# Antibody designs against a carrier domain-containing protein from Chloroflexota

Target sequence: MDYRESLRNYIQNDLLANQAGVNIGYDDDLLLSGLLNSLSVMRLVSHIQEYYRIEVPVEDVIIENFATVQALADYLKQRGI

Starting antibody Fv, each chain numbered sequentially: VH: QVQLVQSGAEVKKPGSSVKVSCKASGYNFTNYAMHWVRQAPGQGLEWMGWIDPELDLDQYNEKFKGRVTITADKSTSTAYMELSSLRSEDTAVYYCARIDESGNYWGQGTTVTVSS VL: DIQMTQSPSSLSASVGDRVTITCKASQNIGIFVAWYQQKPGKAPKSLISSASNLQSGVPSRFSGSGSGTDFTLTISSLQPEDFATYFCQQQGLTPFTFGQGTKVEIK

This is the structural model for those sequences.
């Protein structure tokens, strides 16, 4: 399953809804750029857990997994969903 | 004007619990996380945990997991931190704080003294 | 956990001096660093958010810089009211750890 478009749509249209004109690509840096803050990441984790019906352990919430839409998609593939 | 007003100082015995309140005003309470930070006498700052009042989601520093409970009441714009099984080393000033990229706002602090 | 190491742990300076305090994160945290000033018996006061964003009401002699792992707080011309303890905090990943503090004392 390719999660990239579903993740991009949620991040762009939900988490960043108050930022007019934002259009993120799959490889755009979300964390190190400051585009998402820690609260947004917390909400993103909650969304992933509900939408994909998985648990996301705190130790998995790291830059390697969450820095880009692509990284998030790769993480979800690794989790077998 | 953003304002965080905490409940008053507490003196507690070992083994008991304390619940500190933090009343928020001057902003939309559910749009921002509430953090809890403590500082033992003469020591640095220690992050305890936070809550997202919109989603009622909380996370804790593993050091305190099992003893700390953070809650929020949206109807009163008030956050709470409860620390159980108190020990003498829990003697500290406890702060609530709104921490985000637009600014950081701190309550006045609540002194909790644990002594027998 | 991300460790935040401040340097120096303390320093002595005179009014008018340029003071530089550094904070190093144990891993890349982007720009998610805040700086605080704390005086004895008082709550921390926010100085800088997002590594370089000067908070409202904070004098322009304070500035912050850095991204990734290396961050700096600078006081361009130290004033009598600036003698305090300064903390950095990473706000990238939980737990949102603080540096150990830097005490700035009058020389």

All structures and outcomes here are model predictions, and none has been measured.

## Aspartate in place of H:Glu54, tyrosine in place of H:Leu57

H: and L: mark the antibody's heavy and light chains; unprefixed residues are the target's. The starting design is the first template and has no reliable pose, so neither CDR-H2 residue has known partners. The pair comes out behind in the prediction, and the pose stays uncertain.

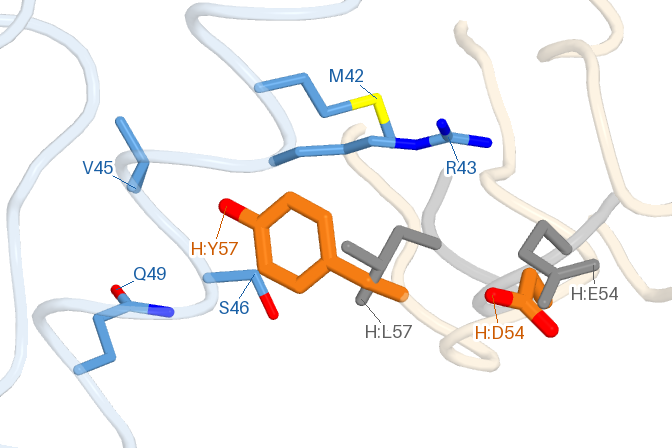
H:Asp54 and H:Tyr57 with Met42, Arg43, Val45, Ser46 and Gln49, showing old side chains in gray, new in orange and target residues in blue. These views use one predicted model apiece and draw its polar contacts as dashes; the description keeps to bonds found in a majority of the models.

## Tryptophan in place of L:Asn28

This CDR-L1 asparagine has no established contacts. The prediction puts the change behind. The large aromatic ring brings no dependable placement.

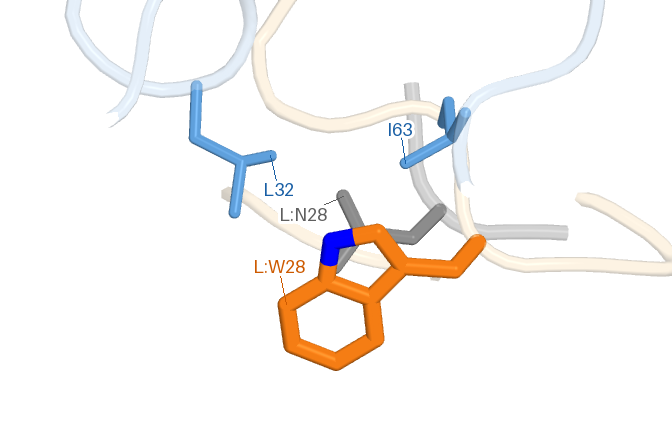
Tryptophan in place of L:Asn28, with Leu32 and Ile63.

## Isoleucine in place of H:Leu55, phenylalanine in place of L:Gly30

Neither residue, in CDR-H2 and CDR-L1 respectively, has identifiable partners. This design falls behind. Its pose is also unresolved, so contacts offer no explanation.

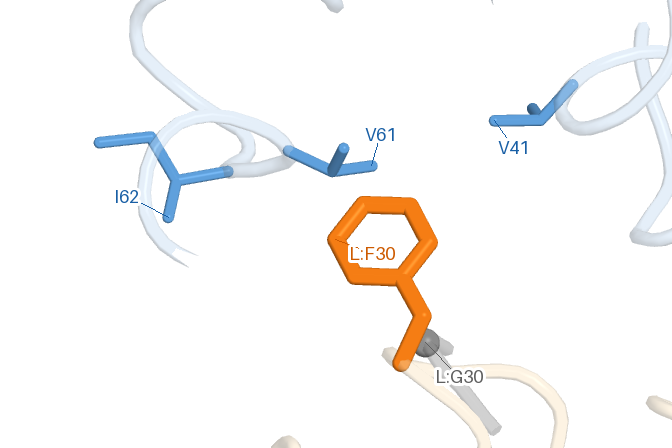
Phenylalanine in place of L:Gly30, with Val41, Val61 and Ile62, the old binder overlaid on the new pose.

## Tyrosine in place of L:Phe96

The change adds a hydroxyl to a CDR-L3 ring whose partners are unknown. It comes out behind, still without a trustworthy pose.

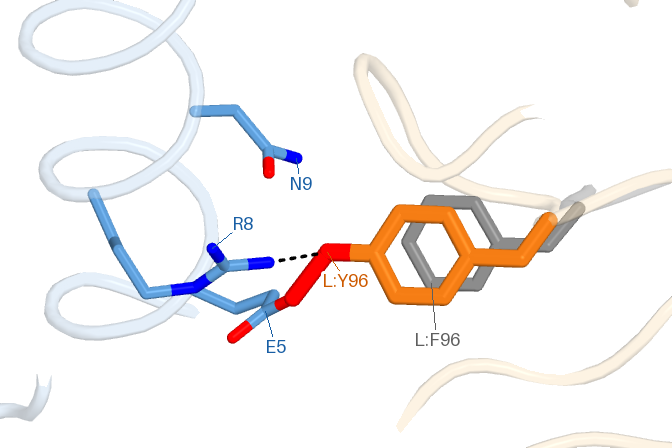
Tyrosine in place of L:Phe96, with Glu5, Arg8 and Asn9, the old binder overlaid on the new pose.

## Leucine in place of L:Gly92

This CDR-L3 glycine has no side chain and no assignable contacts. The design comes out far ahead in the prediction and becomes the template. The antibody now has a defined pose, with L:Leu92 against Leu31, Leu32 and Ile63. Covering this nonpolar patch probably supplies an anchor that glycine cannot.

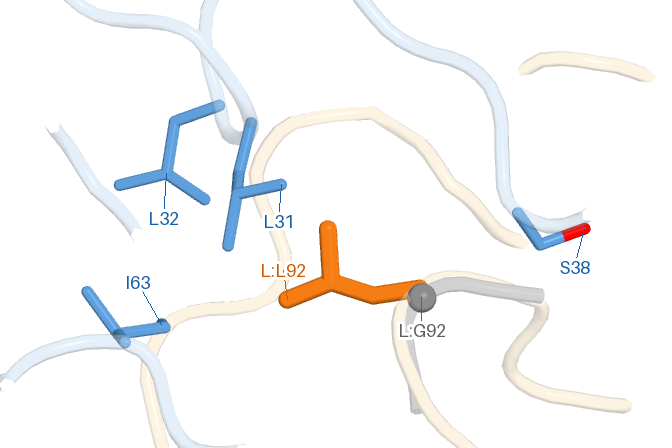
Leucine in place of L:Gly92, with Leu31, Leu32, Ser38 and Ile63.

## Tyrosine in place of H:Asp52, proline in place of L:Phe32, phenylalanine in place of L:Leu92

H:Asp52 in CDR-H2 touches Leu39 and forms a salt bridge with Arg43. L:Phe32 in CDR-L1 rests on Leu32 and Gly34, and L:Leu92 covers its nonpolar patch. The combination lands far behind. The pose is lost, plausibly because three supports are altered together, though their shares cannot be separated.

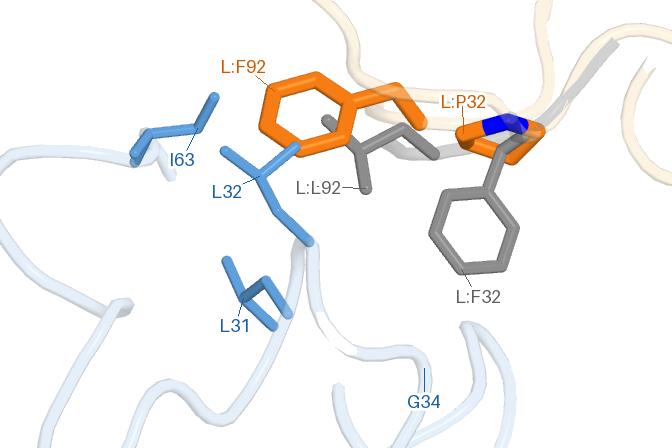
L:Phe92 and L:Pro32 overlaid on the template's pose, with Leu31, Leu32, Gly34 and Ile63.

## Leucine in place of L:Thr94

This CDR-L3 threonine makes no lasting contact with the target. Leucine comes out behind. It finds no partner either, so the contacts leave the result unexplained.

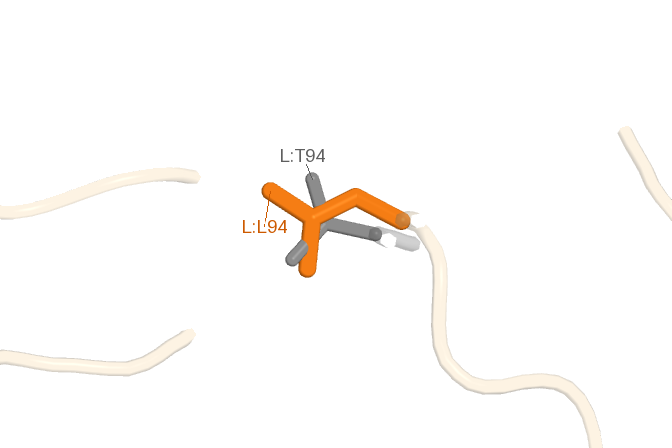
Leucine in place of L:Thr94, with no target residue near enough to draw.

## Glutamine in place of H:Asp52, threonine in place of L:Asn28, tyrosine in place of L:Phe32

H:Asp52 meets Leu39 and Arg43, both light-chain residues touch Leu32, and L:Phe32 also reaches Gly34. The prediction places this design far behind. No reliable pose remains. Neutral glutamine cannot keep the salt bridge, a likely cost, but the CDR-L1 changes may also matter.

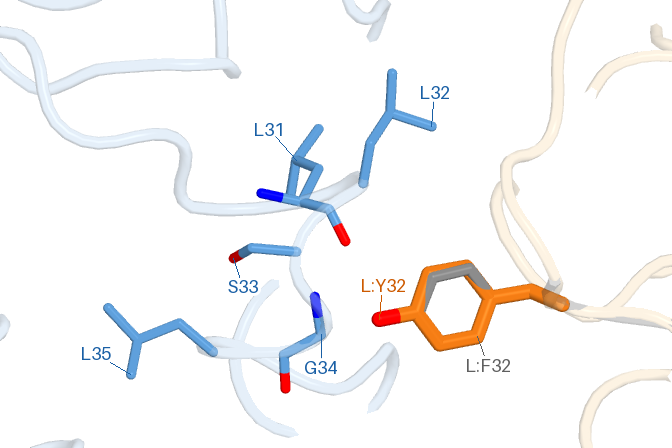
Tyrosine in place of L:Phe32, overlaid on the template's pose, with Leu31, Leu32, Ser33, Gly34 and Leu35.

## Leucine in place of L:Gly30

The glycine only grazes Leu32. With leucine, the design comes out far behind. The new side chain reaches Leu31, Leu32 and Ile63, the patch L:Leu92 already covers in the template. L:Phe32 shifts from Leu32 to Leu31 and L:Gln91 gains a backbone hydrogen bond to Ser38, but L:Asn28 loses Leu32 and H:Leu57 loses Arg43. A second leucine here may crowd the site and shift the antibody.

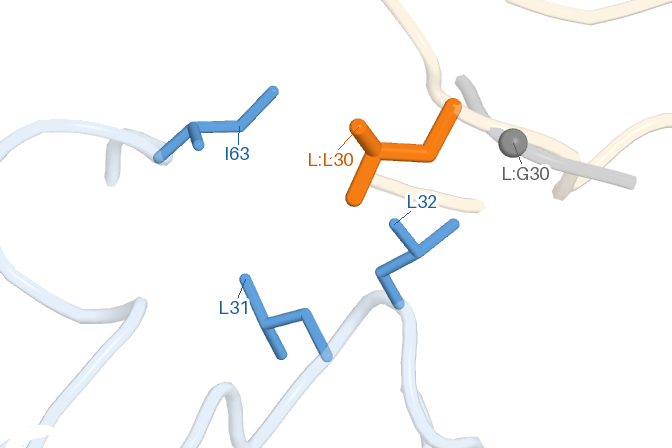
Leucine in place of L:Gly30, with Leu31, Leu32 and Ile63.

## Asparagine in place of L:Gln91, tyrosine in place of L:Phe96

In CDR-L3, L:Gln91 brushes Ser38 and L:Phe96 lies against it. These changes finish behind. Both new residues hydrogen-bond to Ser38, the asparagine through backbone, and the ring keeps its packing. Such bonds may not repay the cost of removing polar groups from water.

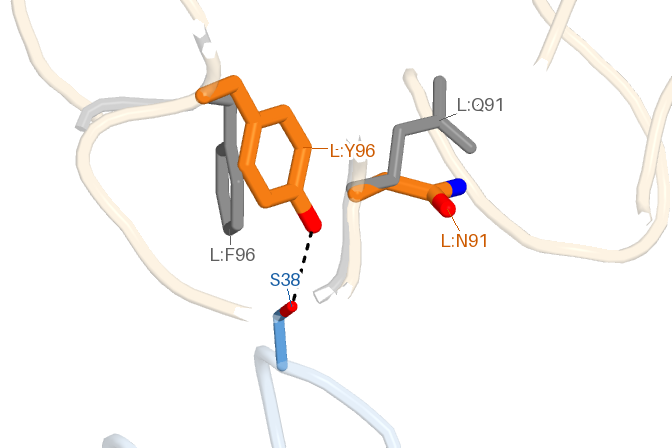
L:Asn91 and L:Tyr96 with Ser38.

## Aspartate in place of H:Asn31, threonine in place of H:Asp58

Neither residue, in CDR-H1 and CDR-H2 respectively, steadily touches the target. The design comes out about level, and the template stays. H:Asp31 skims Leu39, H:Thr58 skims Met42, and H:Asp52 adds packing with Met42, gains apparently too marginal to matter.

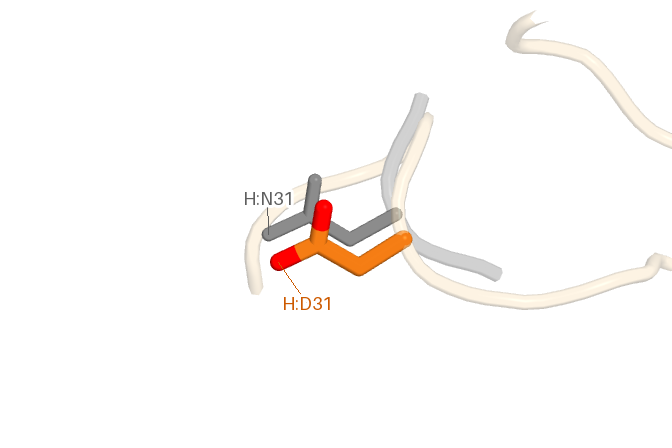
Aspartate in place of H:Asn31, with no target residue near enough to draw.

## Serine in place of H:Asp52, proline in place of H:Gln59

H:Asp52 holds Leu39 and Arg43, while H:Gln59, also in CDR-H2, just reaches Met42. The pair falls far behind in the prediction. As with every replacement of H:Asp52, the pose is lost. This suggests the salt bridge matters, although that change is never isolated and proline could distort the backbone.

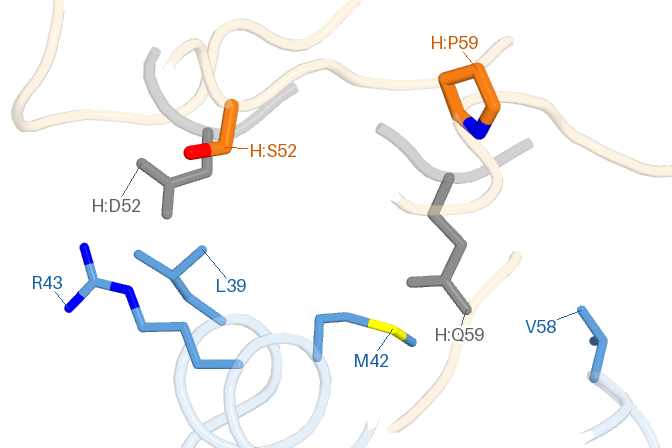
H:Ser52 and H:Pro59 with Leu39, Met42, Arg43 and Val58.

## Threonine in place of H:Asn28 and H:Asp58, leucine in place of L:Pro95

These residues sit in CDR-H1, CDR-H2 and CDR-L3, all without steady target contact. The design comes out ahead, and all three changes enter the template. L:Leu95 meets Val58, H:Thr58 grazes Met42, and H:Thr28 stays clear. L:Gln91 and L:Leu93 gain backbone hydrogen bonds to Ser38, and L:Thr94 reaches Val41. Removing proline may let CDR-L3 settle closer, but no single change can be credited.

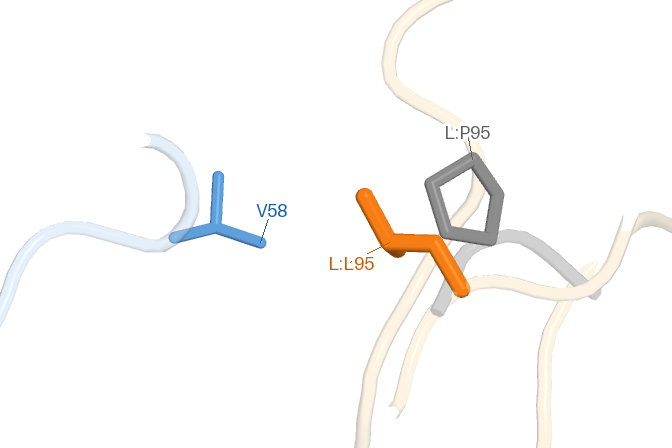
Leucine in place of L:Pro95, with Val58.

## Leucine in place of H:Ala33, serine in place of L:Gly30, alanine in place of L:Phe32

H:Ala33 in CDR-H1 lightly touches Leu39, L:Gly30 grazes Leu32, and L:Phe32 lies on Leu32 and Gly34. The prediction leaves this design behind. H:Leu33 meets Ser38 and Leu39, L:Ser30 packs against Leu32 and hydrogen-bonds to its backbone, and H:Thr30 gains a backbone bond to Arg43. However, L:Ala32 has no steady partner, H:Trp50 loses Ser38 and Leu39, and H:Leu57 loses Arg43. The leucine may displace the tryptophan, compounding the loss of the phenylalanine ring.

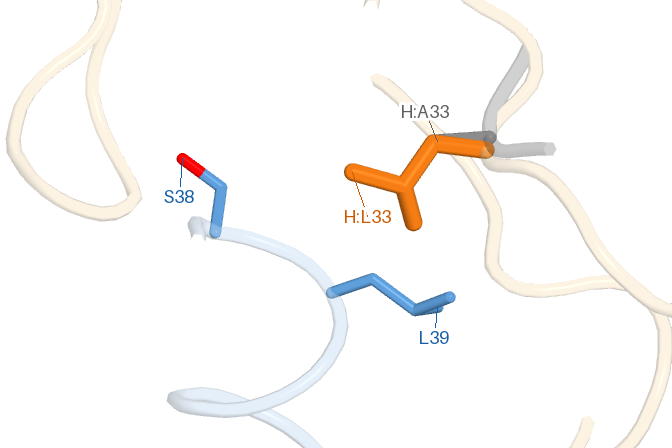
Leucine in place of H:Ala33, with Ser38 and Leu39.

## Aspartate in place of H:Leu55, tyrosine in place of L:Phe96

H:Leu55 lies against Arg43, and L:Phe96 against Ser38. Together the changes come out behind. Despite its complementary charge, the aspartate makes no steady contact, perhaps being too short to replace leucine's packing. Tyrosine again adds a hydrogen bond to Ser38, yet every design carrying it trails its template.

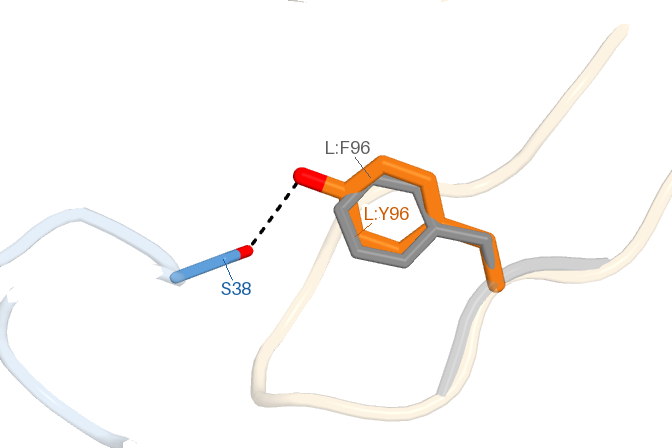
Tyrosine in place of L:Phe96, with Ser38.

## Valine in place of H:Leu57, leucine in place of H:Ile99

H:Leu57 touches Met42, Arg43 and Ser46, while H:Ile99 in CDR-H3 has no steady partner. This pair comes out ahead and joins the template. Valine keeps only Met42, and H:Leu99 stays off the target. H:Thr30 gains a backbone hydrogen bond to Arg43 and H:Glu101 packs against Asn37, while L:Phe32 loses Leu32. The heavy chain may sit better against this helix, through either change or both.

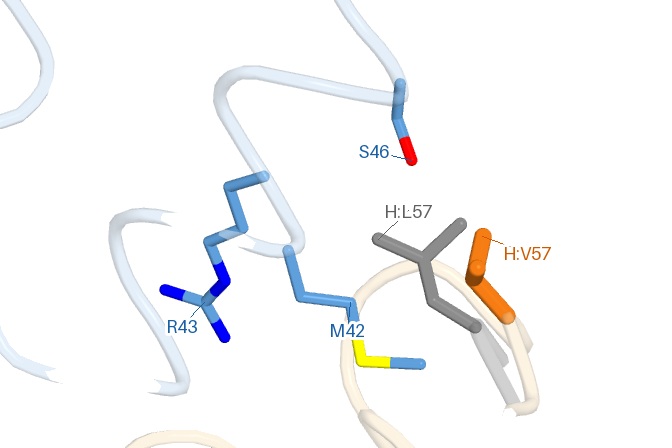
Valine in place of H:Leu57, with Met42, Arg43 and Ser46.

## Tyrosine in place of L:Leu93

This CDR-L3 leucine contacts Leu31, Val61 and Ile62 and makes a backbone hydrogen bond to Ser38. Tyrosine comes out far behind in the prediction. It keeps the nonpolar partners but loses the bond. L:Phe32 gains Leu31, whereas H:Gln59 loses Val58, L:Asn28 loses Leu32, and H:Glu101 loses its hydrogen bond to Asn37. The larger ring probably pushes the loop out of position.

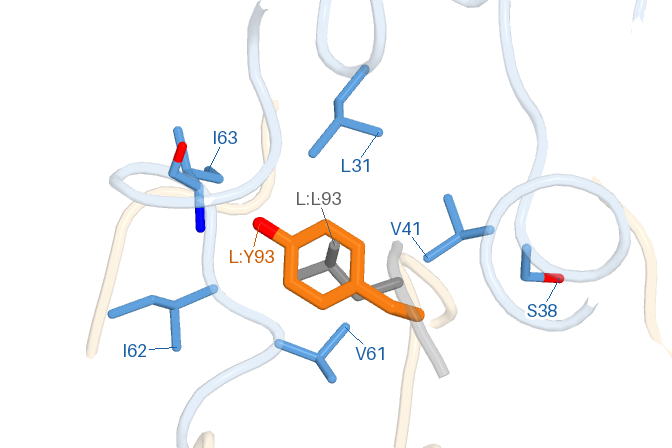
Tyrosine in place of L:Leu93, with Leu31, Ser38, Val41, Val61, Ile62 and Ile63.

## The final design and what the target favors

The best design carries H:Thr28, H:Val57, H:Thr58, H:Leu99, L:Leu92 and L:Leu95. It comes out far ahead of the start, with a confidently predicted interface.

Final sequence: VH: QVQLVQSGAEVKKPGSSVKVSCKASGYTFTNYAMHWVRQAPGQGLEWMGWIDPELDVTQYNEKFKGRVTITADKSTSTAYMELSSLRSEDTAVYYCARLDESGNYWGQGTTVTVSS VL: DIQMTQSPSSLSASVGDRVTITCKASQNIGIFVAWYQQKPGKAPKSLISSASNLQSGVPSRFSGSGSGTDFTLTISSLQPEDFATYFCQQQLLTLFTFGQGTKVEIK

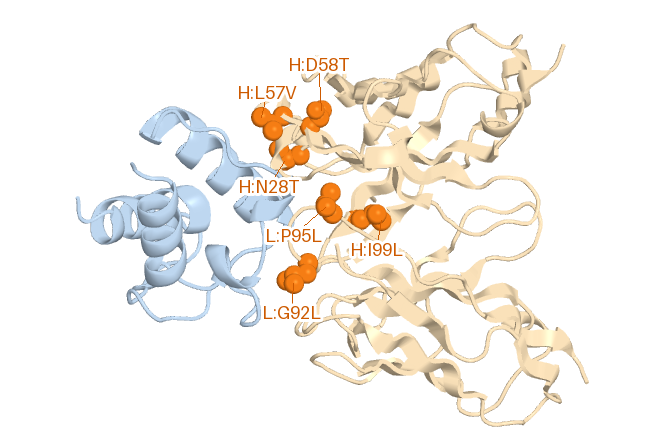
The final complex, with the target pale blue, the binder pale orange and side chains that differ from the start as orange spheres.

The predictions favor aliphatic side chains in CDR-L3: L:Leu92 on Leu32 and Ile63, L:Leu93 on Leu31, Val61 and Ile62, and L:Leu95 on Val58. Single changes support the first two most clearly. Ser38 takes backbone hydrogen bonds from L:Gln91 and L:Leu93 and packing from L:Phe96. Nearby, L:Thr94 meets Val41 and Met42, L:Asn28 meets Leu32, and L:Phe32 covers Gly34.

On the heavy chain, the predictions favor the negative charge of H:Asp52 opposite Arg43, with nonpolar packing from H:Trp50 on Ser38, Leu39 and Met42, H:Leu55 on Arg43, and H:Val57 on Met42. Hydrogen bonds from H:Thr30 to Arg43 and H:Glu101 to Asn37 add polar support, and H:Gln59 touches Val58.

They disfavor bulk at L:Gly30, leucine in place of L:Thr94, and tyrosine in place of L:Leu93 or L:Phe96. Designs replacing H:Asp52 or L:Phe32 also fall behind, though always alongside other changes. Added contacts appear to help little when they unsettle the ones already in place.